The target is a DUF4367 domain-containing protein from Methanobrevibacter smithii, and the sequence shown may be only one domain of it.

Target: MINGYEQDYESIINEDSTNLYGDPIHSYTVSFNGEDGSVTISIMTRYSEPFTQEDALDAGSNNQYMTSTVENIGGKTGKLVEDRSLGHSEYSFWYVEDGVEIVIDSDSVDKIEYVISNAN

Starting binder: MKYKYKKRLVEIDVEEYIEELEEAKEYIDEDNEDLLENVDYFLEFLKKLRDKGREKQSFLVFEFEDPDIPLAKLRNNDGNIFSIPKEVLK

Computed backbone of the complex, before any changes:
């Protein structure tokens, strides 16, 4: 659990699907709500083979409204994607741990770091 | 609170969404270049999927509770991220 946040049980997604490359993926996604906004954590397992760091580094793009950079946040190296198209910054941080791909969506890098530090 | 959202999984029909977005563009003020560009960016992605024969695509949809945010954020599990008008989502 994450201090200062409440889990949104209606937000839980627990699904098998096929990604754009035809790989069978299991995903577990949950959102948390706090006084300063929402945070979403997605945990993805690929049935065919473990995810690698290289897989996470493919996230995002670079354009007028979106910047993607490799970052170390909370001791995890991954891809930080900043999307500004909504009128404020929305971040996603994509990284791999033990063959599992993890995505944290938040309006703040500080919140992403907090989640990583408190979810491990 | 600021930037709270509801999140849900949406599976879309690729061809149907292309048609809906093309229609929605007709109602976007031509001076709203940012929104038109966002819609075109998503359209371009969907047209690539159609050309590859993909009929359906799933996205996580983040619908912000603030009524002054007219766009929803969409992302898939492959790292593709988009913004589109909330009214296109169904």
């Amino acid at each position: 659990m994450i201090n200062g946040y409440e889990q949104d049980y209606e937000s839980i997604i627990n699904e098998d699907s096929t990604n754009l490359y035809g790989d069978p993926i299991h995903s577990y996604t949950v959102s948390f709500n706090g006084e300063d906004g929402s945070v979403t954590i997605s945990i993805m397992t690929r049935y065919s083979e473990p995810f690698t760091q290289e897989d996470a580094l493919d996230a995002g793009s670079n354009n007028q409204y979106m910047t993607s950079t490799v970052e170390n946040i909370g001791g995890k190296t991954g891809k930080l994607v900043e999307d500004r198209s909504l009128g404020h910054s929305e971040y996603s941080f994509w990284y791999v741990e033990d063959g599992v791909e993890i995505v944290i969506d938040s309006d703040s890098v500080d919140k992403i770091e907090y989640v990583i530090s408190n979810a491990n | 609170m600021k930037y709270k959202y509801k999140k849900r999984l949406v599976e879309i029909d690729v061809e149907e969404y292309i048609e809906e977005l093309e229609e929605a563009k007709e109602y976007i003020d031509e001076d709203n270049e940012d929104l038109l560009e966002n819609v075109d960016y998503f359209l371009e992605f969907l047209k690539k999927l159609r050309d590859k024969g993909r009929e359906k695509q799933s996205f996580l949809v983040f619908e912000f509770e603030d009524p002054d945010i007219p766009l929803a954020k969409l992302r898939n599990n492959d790292g593709n991220i988009f913004s589109i008008p909330k009214e296109v989502l169904k």

The structures and binding effects described here all came from computation; none was measured.

Swapping in Lys4→Thr and Leu9→Val was predicted to leave the minibinder an equally good binder of the target, so the best design so far stayed as it was. Binder Lys4, in a loop, had rested against target Gly37; the shorter threonine only grazed Gly37 and Ser38. On the first strand, Val9 kept Leu9's contacts with target Ile13 and Glu15, perhaps because both side chains are greasy and similar in size.

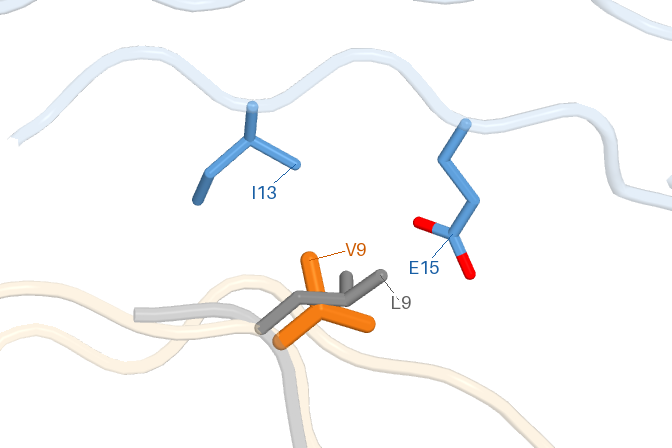
Binder Leu9→Val, with the old side chain in gray, the new one in orange and target residues Ile13 and Glu15 in blue. The close-ups each come from a single predicted structure, whose polar contacts are dashed; some don't hold up in repeat predictions, and the text doesn't count them.

The thing to know about the mutant combining Lys4→Val, Asn77→His, Asp78→Ser and Ser83→Lys is that it was predicted to weaken the interaction with the target severely. None of the four was kept. In the best design so far, loop residue Asp78 hydrogen-bonded to the backbone of target Leu20, Asn77 lay against Met44, and Ser83 hydrogen-bonded to Ser85. The model did not settle on a reliable placement for the mutant, so its new contacts are unknown. Loss of the charged Asp78 side chain may have contributed.

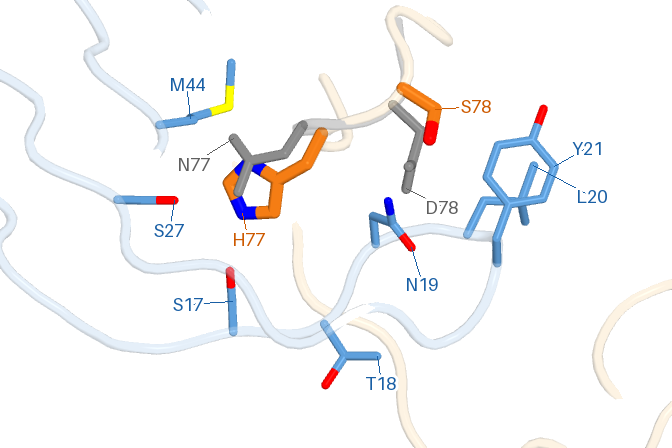
Binder Asn77→His and Asp78→Ser beside target residues Asn19, Leu20, Tyr21 and Met44.

Relative to the best design so far, Lys73→Val and Asp78→Phe together greatly weakened the predicted association with the target, and neither was kept. Strand residue Lys73 had formed a salt bridge with target Asp105, while Asp78 held the Leu20 backbone. Again the binder could not be placed reliably. Both swaps replaced a charged side chain with a hydrophobic one, which probably suited these polar contacts poorly.

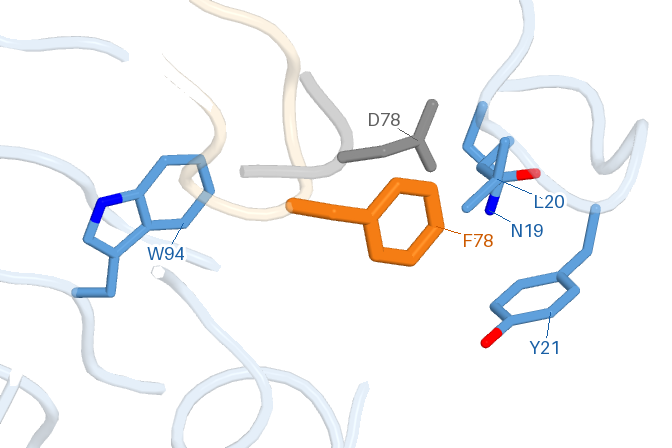
Binder Asp78→Phe beside target residues Asn19, Leu20, Tyr21 and Trp94.

The Glu20→Lys, Glu37→Asp form of the binder was predicted to grip the target more tightly, and both swaps were carried forward. Residue 20, on the first helix, had no steady target contact before or after. On the second helix, Glu37 had rested against target Tyr65; Asp37 stayed there and added hydrogen bonds to Gln64 and Tyr65. The shorter acid may fit this polar spot better, though the two swaps were not tested apart.

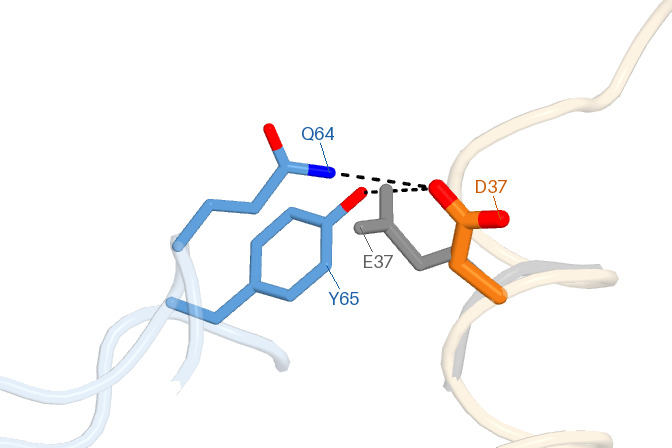
Binder Glu37→Asp beside target residues Gln64 and Tyr65.

The variant with Tyr3→His, Leu9→Phe, Tyr41→Asn and Asn77→Pro was predicted likely to bind the target more avidly than the best design so far, and all four swaps were carried forward. His3 kept Tyr3's contacts with target His88 and Asp107 and gained a hydrogen bond to Asp107. Phe9 reached Glu15 and Ser17 where Leu9 had touched Ile13. Asn41 exchanged a hydrogen bond to Ser61 for one to Tyr65, and Pro77 moved from Met44 to Ile25. Polar histidine plausibly suits acidic Asp107, but the gain belongs to the group.

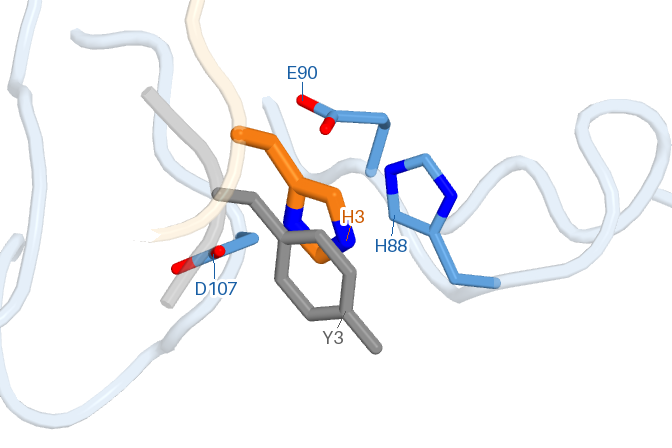
Binder Tyr3→His beside target residues His88, Glu90 and Asp107.

Phe9→Leu, Pro77→Ser, Ile81→Val and Ser83→Ala likely made the binder, relative to the best design so far, a much looser one by prediction, and they were dropped. Ser83, on the fourth strand, had hydrogen-bonded to target Asp83 and Ser85; Ala83 merely skimmed Ser85 and Leu86. Ser77 lost Pro77's firm contact with Ile25. Leu9 and Val81 still had good contacts, Val81 with Met66 and Asp83. Alanine's lack of a hydroxyl may be part of the cost.

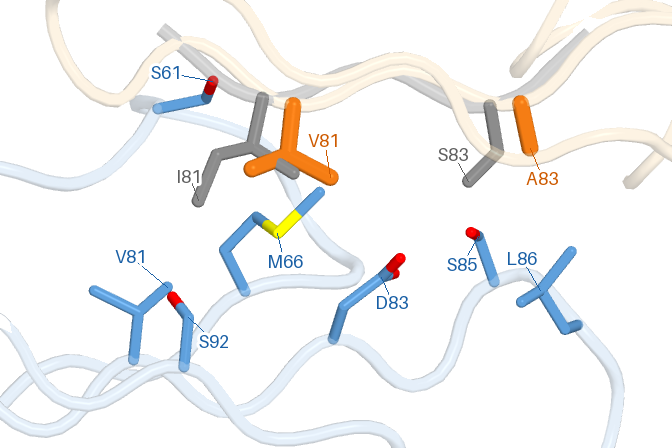
Binder Ile81→Val and Ser83→Ala beside target residues Met66, Val81, Asp83, Ser85 and Leu86.

Swapping in Tyr5→Phe and Ala72→Val was predicted to leave the binder a far weaker binder of the target, and the best design so far was unchanged. Tyr5, on the first strand, had hydrogen-bonded to target Thr40. Phe5 still lay against Thr40 but, having no hydroxyl, could not keep that bond, a likely part of the loss. Ala72 had scarcely met Leu86, and Val72 had no steady contact.

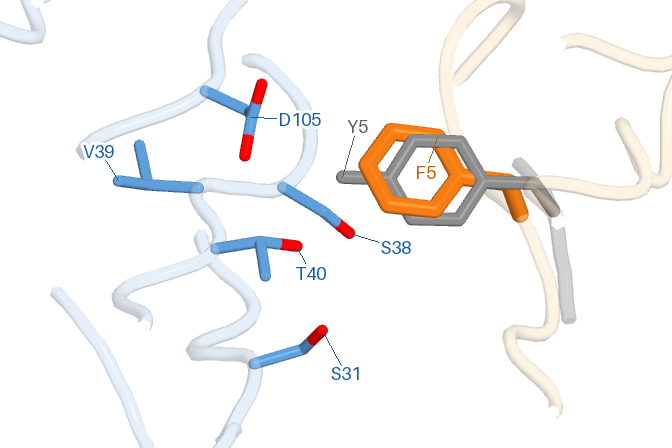
Binder Tyr5→Phe beside target residues Ser31, Ser38, Val39, Thr40 and Asp105.

The thing to know about Tyr5→Phe with Lys73→Arg is that the pair was predicted to weaken the interaction with the target, so neither was kept. Phe5 again lost the hydrogen bond to target Thr40, resting against Ser38 instead. Arg73 kept the salt bridge to Asp105, added one to Asp83, and lay against Leu86 and Glu90. The extra charge pairing apparently did not make up for what was lost, perhaps including the tyrosine hydroxyl.

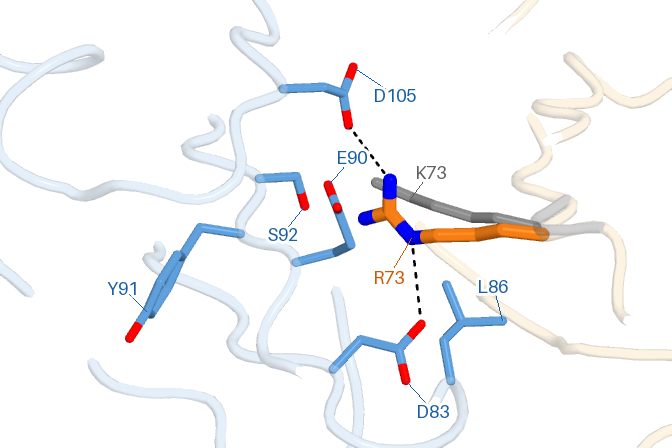
Binder Lys73→Arg beside target residues Asp83, Leu86, Glu90 and Asp105.

Relative to the best design so far, Met1→Val and Leu71→Pro weakened the predicted association with the target, and both were set aside. Met1, at the loose start of the chain, had lightly touched target Gly34, Glu35 and Gly37; Val1 lightly touched Asp107. On the third strand, Pro71 kept Leu71's contact with Leu86. These contacts do not explain the loss.

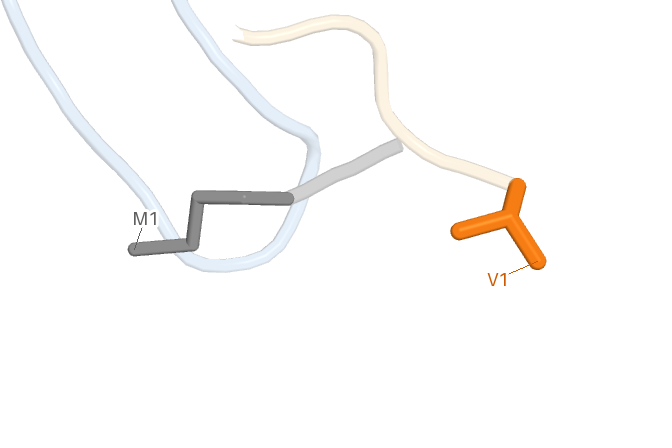
Binder Met1→Val, with the old binder laid onto the new pose and no target residue close enough to be drawn.

The Phe9→Tyr, Leu35→Phe form of the binder was predicted to grip the target less tightly, and it was not adopted. Tyr9 lay against target Ile13 and Glu15, whereas Phe9 had touched Glu15 and Ser17. Leu35, on the second helix, had grazed Ser85; Phe35 had no steady contact. Tyrosine's added hydroxyl found no hydrogen bond to the target here, which may have made it a poor exchange.

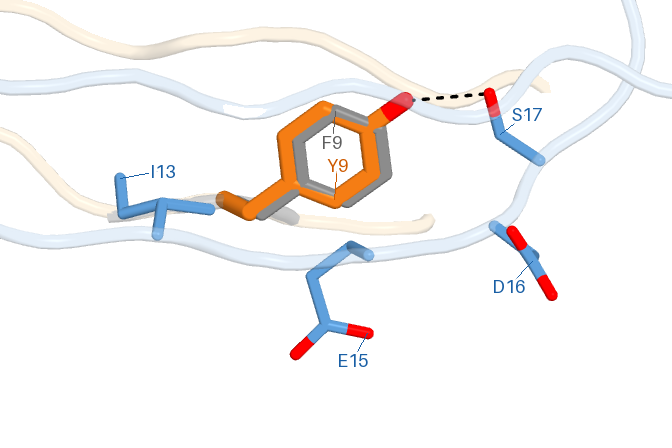
Binder Phe9→Tyr beside target residues Ile13, Glu15, Asp16 and Ser17.

The variant with Asp34→Ser, Leu35→Met, Phe62→Ser and Ile69→Leu was predicted likely to bind the target far less avidly than the best design so far, which therefore stood. Phe62, on the second strand, had rested against target Thr40 and Asp105; Ser62 had no steady contact. Ser34 kept Asp34's contact with Tyr65 but lost Ser85. Met35 touched nothing steadily, and Leu69 only grazed Leu86. Giving up the large aromatic ring at 62 probably hurt, though four changes came together.

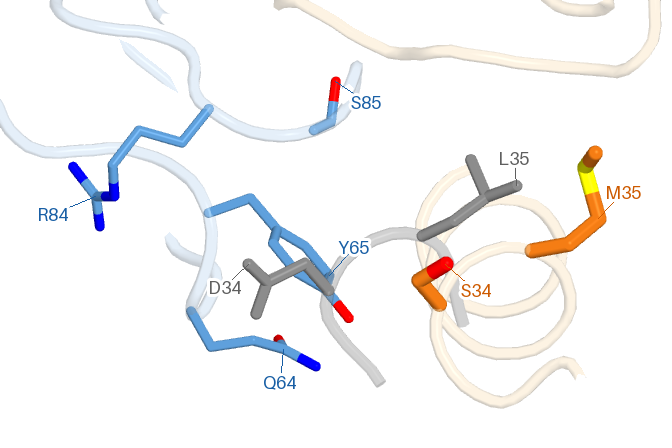
Binder Asp34→Ser and Leu35→Met beside target residues Gln64, Tyr65, Arg84 and Ser85.

Lys2→Leu, Phe9→Ser, Asp37→Tyr and Lys73→His likely made the binder, relative to the best design so far, neither tighter nor looser by prediction, and none was carried forward. Leu2 settled against target Asp36 and Gly37. Ser9 replaced Phe9's packing with a hydrogen bond to Glu15. Tyr37 lay against Asn63, Gln64 and Tyr65, and His73 gave up the Asp105 salt bridge for a hydrogen bond to Asp83. New contacts may have offset the lost ones.

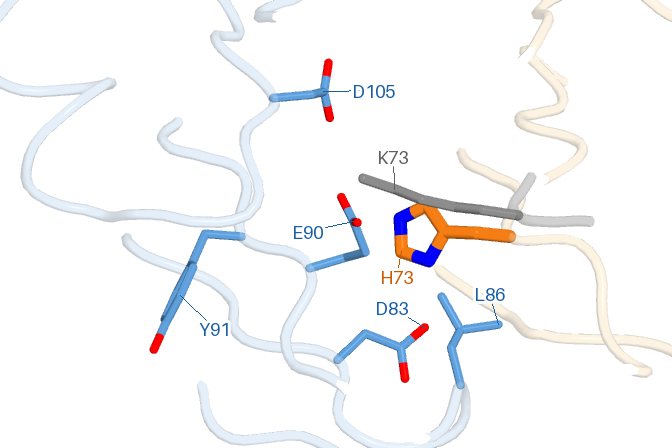
Binder Lys73→His beside target residues Asp83, Leu86, Glu90 and Asp105.

Swapping in Lys2→Arg, Arg8→Lys, Asn76→His and Asp78→Gln was predicted to leave the binder a far weaker binder of the target, and all four were dropped. Lys2, Arg8 and Asn76 had made only light contacts, but Asp78 had lain against target Asn19 and Leu20 and hydrogen-bonded to the Leu20 backbone. The mutant had no dependable modelled placement. Glutamine is longer than aspartate and uncharged, which may have cost that anchor.

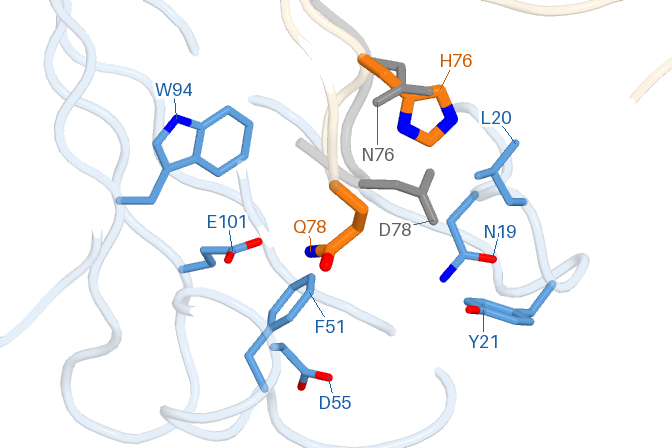
Binder Asn76→His and Asp78→Gln, laid onto the earlier design's pose, beside target residues Asn19, Leu20, Tyr21 and Trp94.

The thing to know about Glu33→Leu with Asp34→Glu is that the pair was predicted to weaken the interaction with the target, and the best design so far was retained. Both residues sit on the second helix. Leu33 grazed target Tyr65 where Glu33 had grazed Gln64. Glu34 stayed against Tyr65 but lost Asp34's contact with Ser85. The charge at 34 was unchanged, so the added length may be what fitted less well.

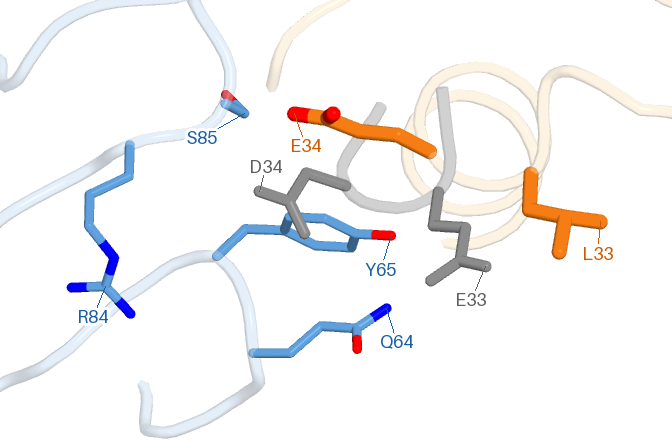
Binder Glu33→Leu and Asp34→Glu beside target residues Gln64, Tyr65, Arg84 and Ser85.

Relative to the best design so far, His3→Tyr, Glu55→Lys, Lys73→Arg and Ser83→Pro greatly weakened the predicted association with the target, and none was kept. Tyr3 stayed against target His88 but lost Asp107. Residue 55 had no steady contact either way. Arg73 formed salt bridges with both Asp83 and Asp105. Pro83 rested against Ser85 but, without a hydroxyl, lost Ser83's hydrogen bonds to Asp83 and Ser85, a plausible share of the damage.

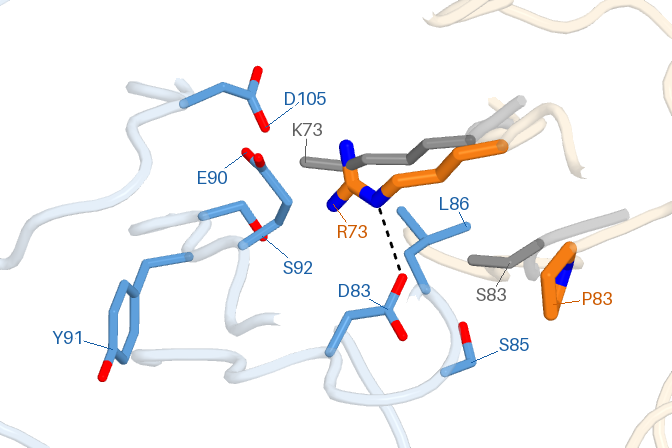
Binder Lys73→Arg and Ser83→Pro beside target residues Asp83, Ser85, Leu86, Glu90 and Asp105.

The His3→Tyr, Lys7→Val, Asn38→His, Phe64→Glu form of the binder was predicted to grip the target just as tightly, so the best design so far stayed in place. Tyr3 hydrogen-bonded to target Glu90, and its backbone to that of Ser38. Val7 lost Lys7's hydrogen bonds to Ser11 and Ser31. His38 kept Asn38's contacts with Tyr65 and Ser85, but not its hydrogen bond. Glu64 hydrogen-bonded to His88 yet sat near Glu90, where like charges may have offset gains elsewhere.

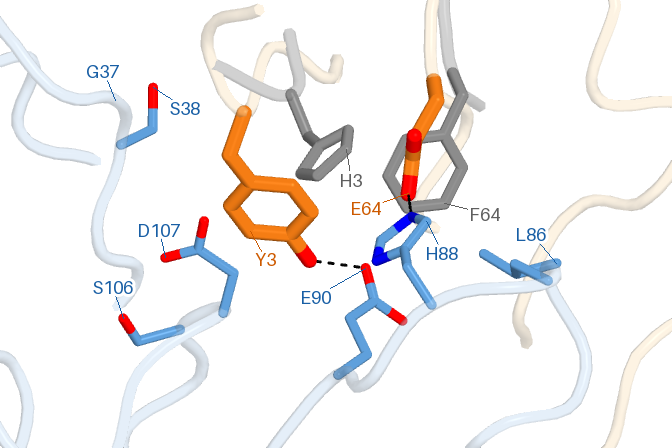
Binder His3→Tyr and Phe64→Glu beside target residues Ser38, His88, Glu90 and Asp107.

The Lys7→Val, Asn38→His variant was predicted likely to bind the target more avidly than the best design so far, and both swaps were carried forward. Val7 only skimmed target Ile13, Ser31 and Thr40, and Lys7's hydrogen bonds were gone. His38 lay against Tyr65 and Ser85, an aromatic ring that may suit Tyr65. Nearby, Tyr5 regained contact with Ser38, including a hydrogen bond from its own backbone. The contacts do not fully explain the gain. The previous mutant had these same two swaps, so its His3→Tyr and Phe64→Glu, taken together, appear to have cancelled the benefit.

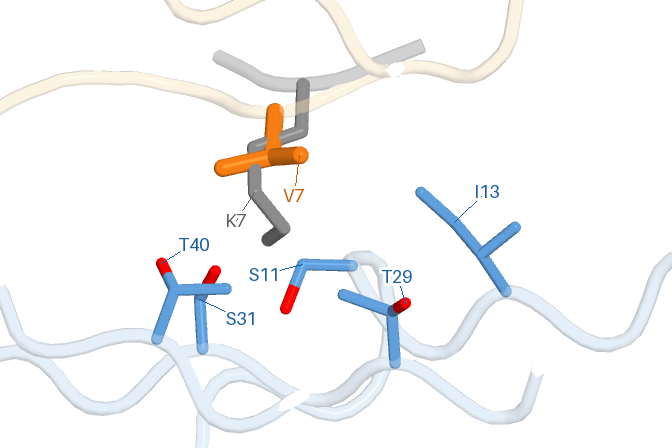
Binder Lys7→Val beside target residues Ser11, Ile13, Thr29, Ser31 and Thr40.

This last mutant was the best design overall, predicted to bind far better than the starting binder. It carries Tyr3→His, Lys7→Val, Leu9→Phe, Glu20→Lys, Glu37→Asp, Asn38→His, Tyr41→Asn and Asn77→Pro.

Final binder: MKHKYKVRFVEIDVEEYIEKLEEAKEYIDEDNEDLLDHVDNFLEFLKKLRDKGREKQSFLVFEFEDPDIPLAKLRNPDGNIFSIPKEVLK

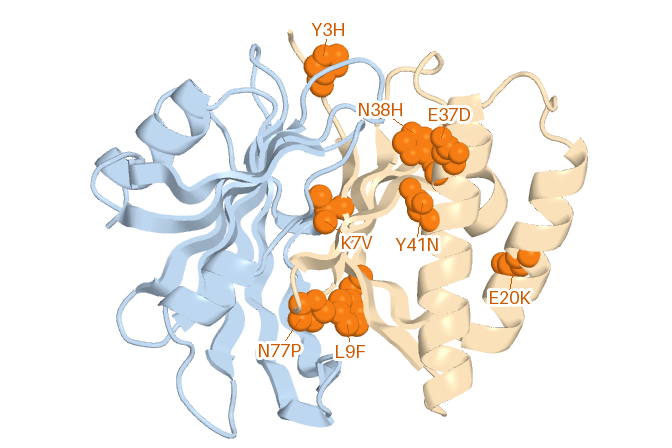
The whole final complex, with the target in pale blue, the binder in pale orange and the side chains that differ from the start as orange spheres.

What this target wants, as far as the predictions go, is a binder with a few polar anchors set among hydrophobic contacts. They favor aspartate at 78, to hold the target's Leu20 backbone: serine, phenylalanine and glutamine there all came with large losses, though always alongside other swaps. They favor tyrosine at 5, since both mutants with phenylalanine were weaker. A positive charge at 73 suits Asp105, and lysine looks the safest choice: arginine appeared only in weaker mutants, valine in a much weaker one, and histidine in one that held level. Arg75, never varied, also pairs with Asp105.

Around target Tyr65, the predictions favor short acids at 34 and 37 and histidine at 38, although tyrosine at 37 was tolerated in one mixture. Serine at 83 is worth keeping, since lysine, alanine and proline each accompanied a large loss. Phenylalanine at 62 provides hydrophobic surface against Thr40 and Asp105, and serine there looks unwise. At 64, an acid risks repulsion from Glu90.

Other positions are less settled. Phenylalanine at 9 belongs to the best design, yet valine and serine each appeared in a mutant that held level. Histidine at 3 and proline at 77 arrived in a successful group, and valine at 7 came only with histidine at 38, so their separate worth remains open.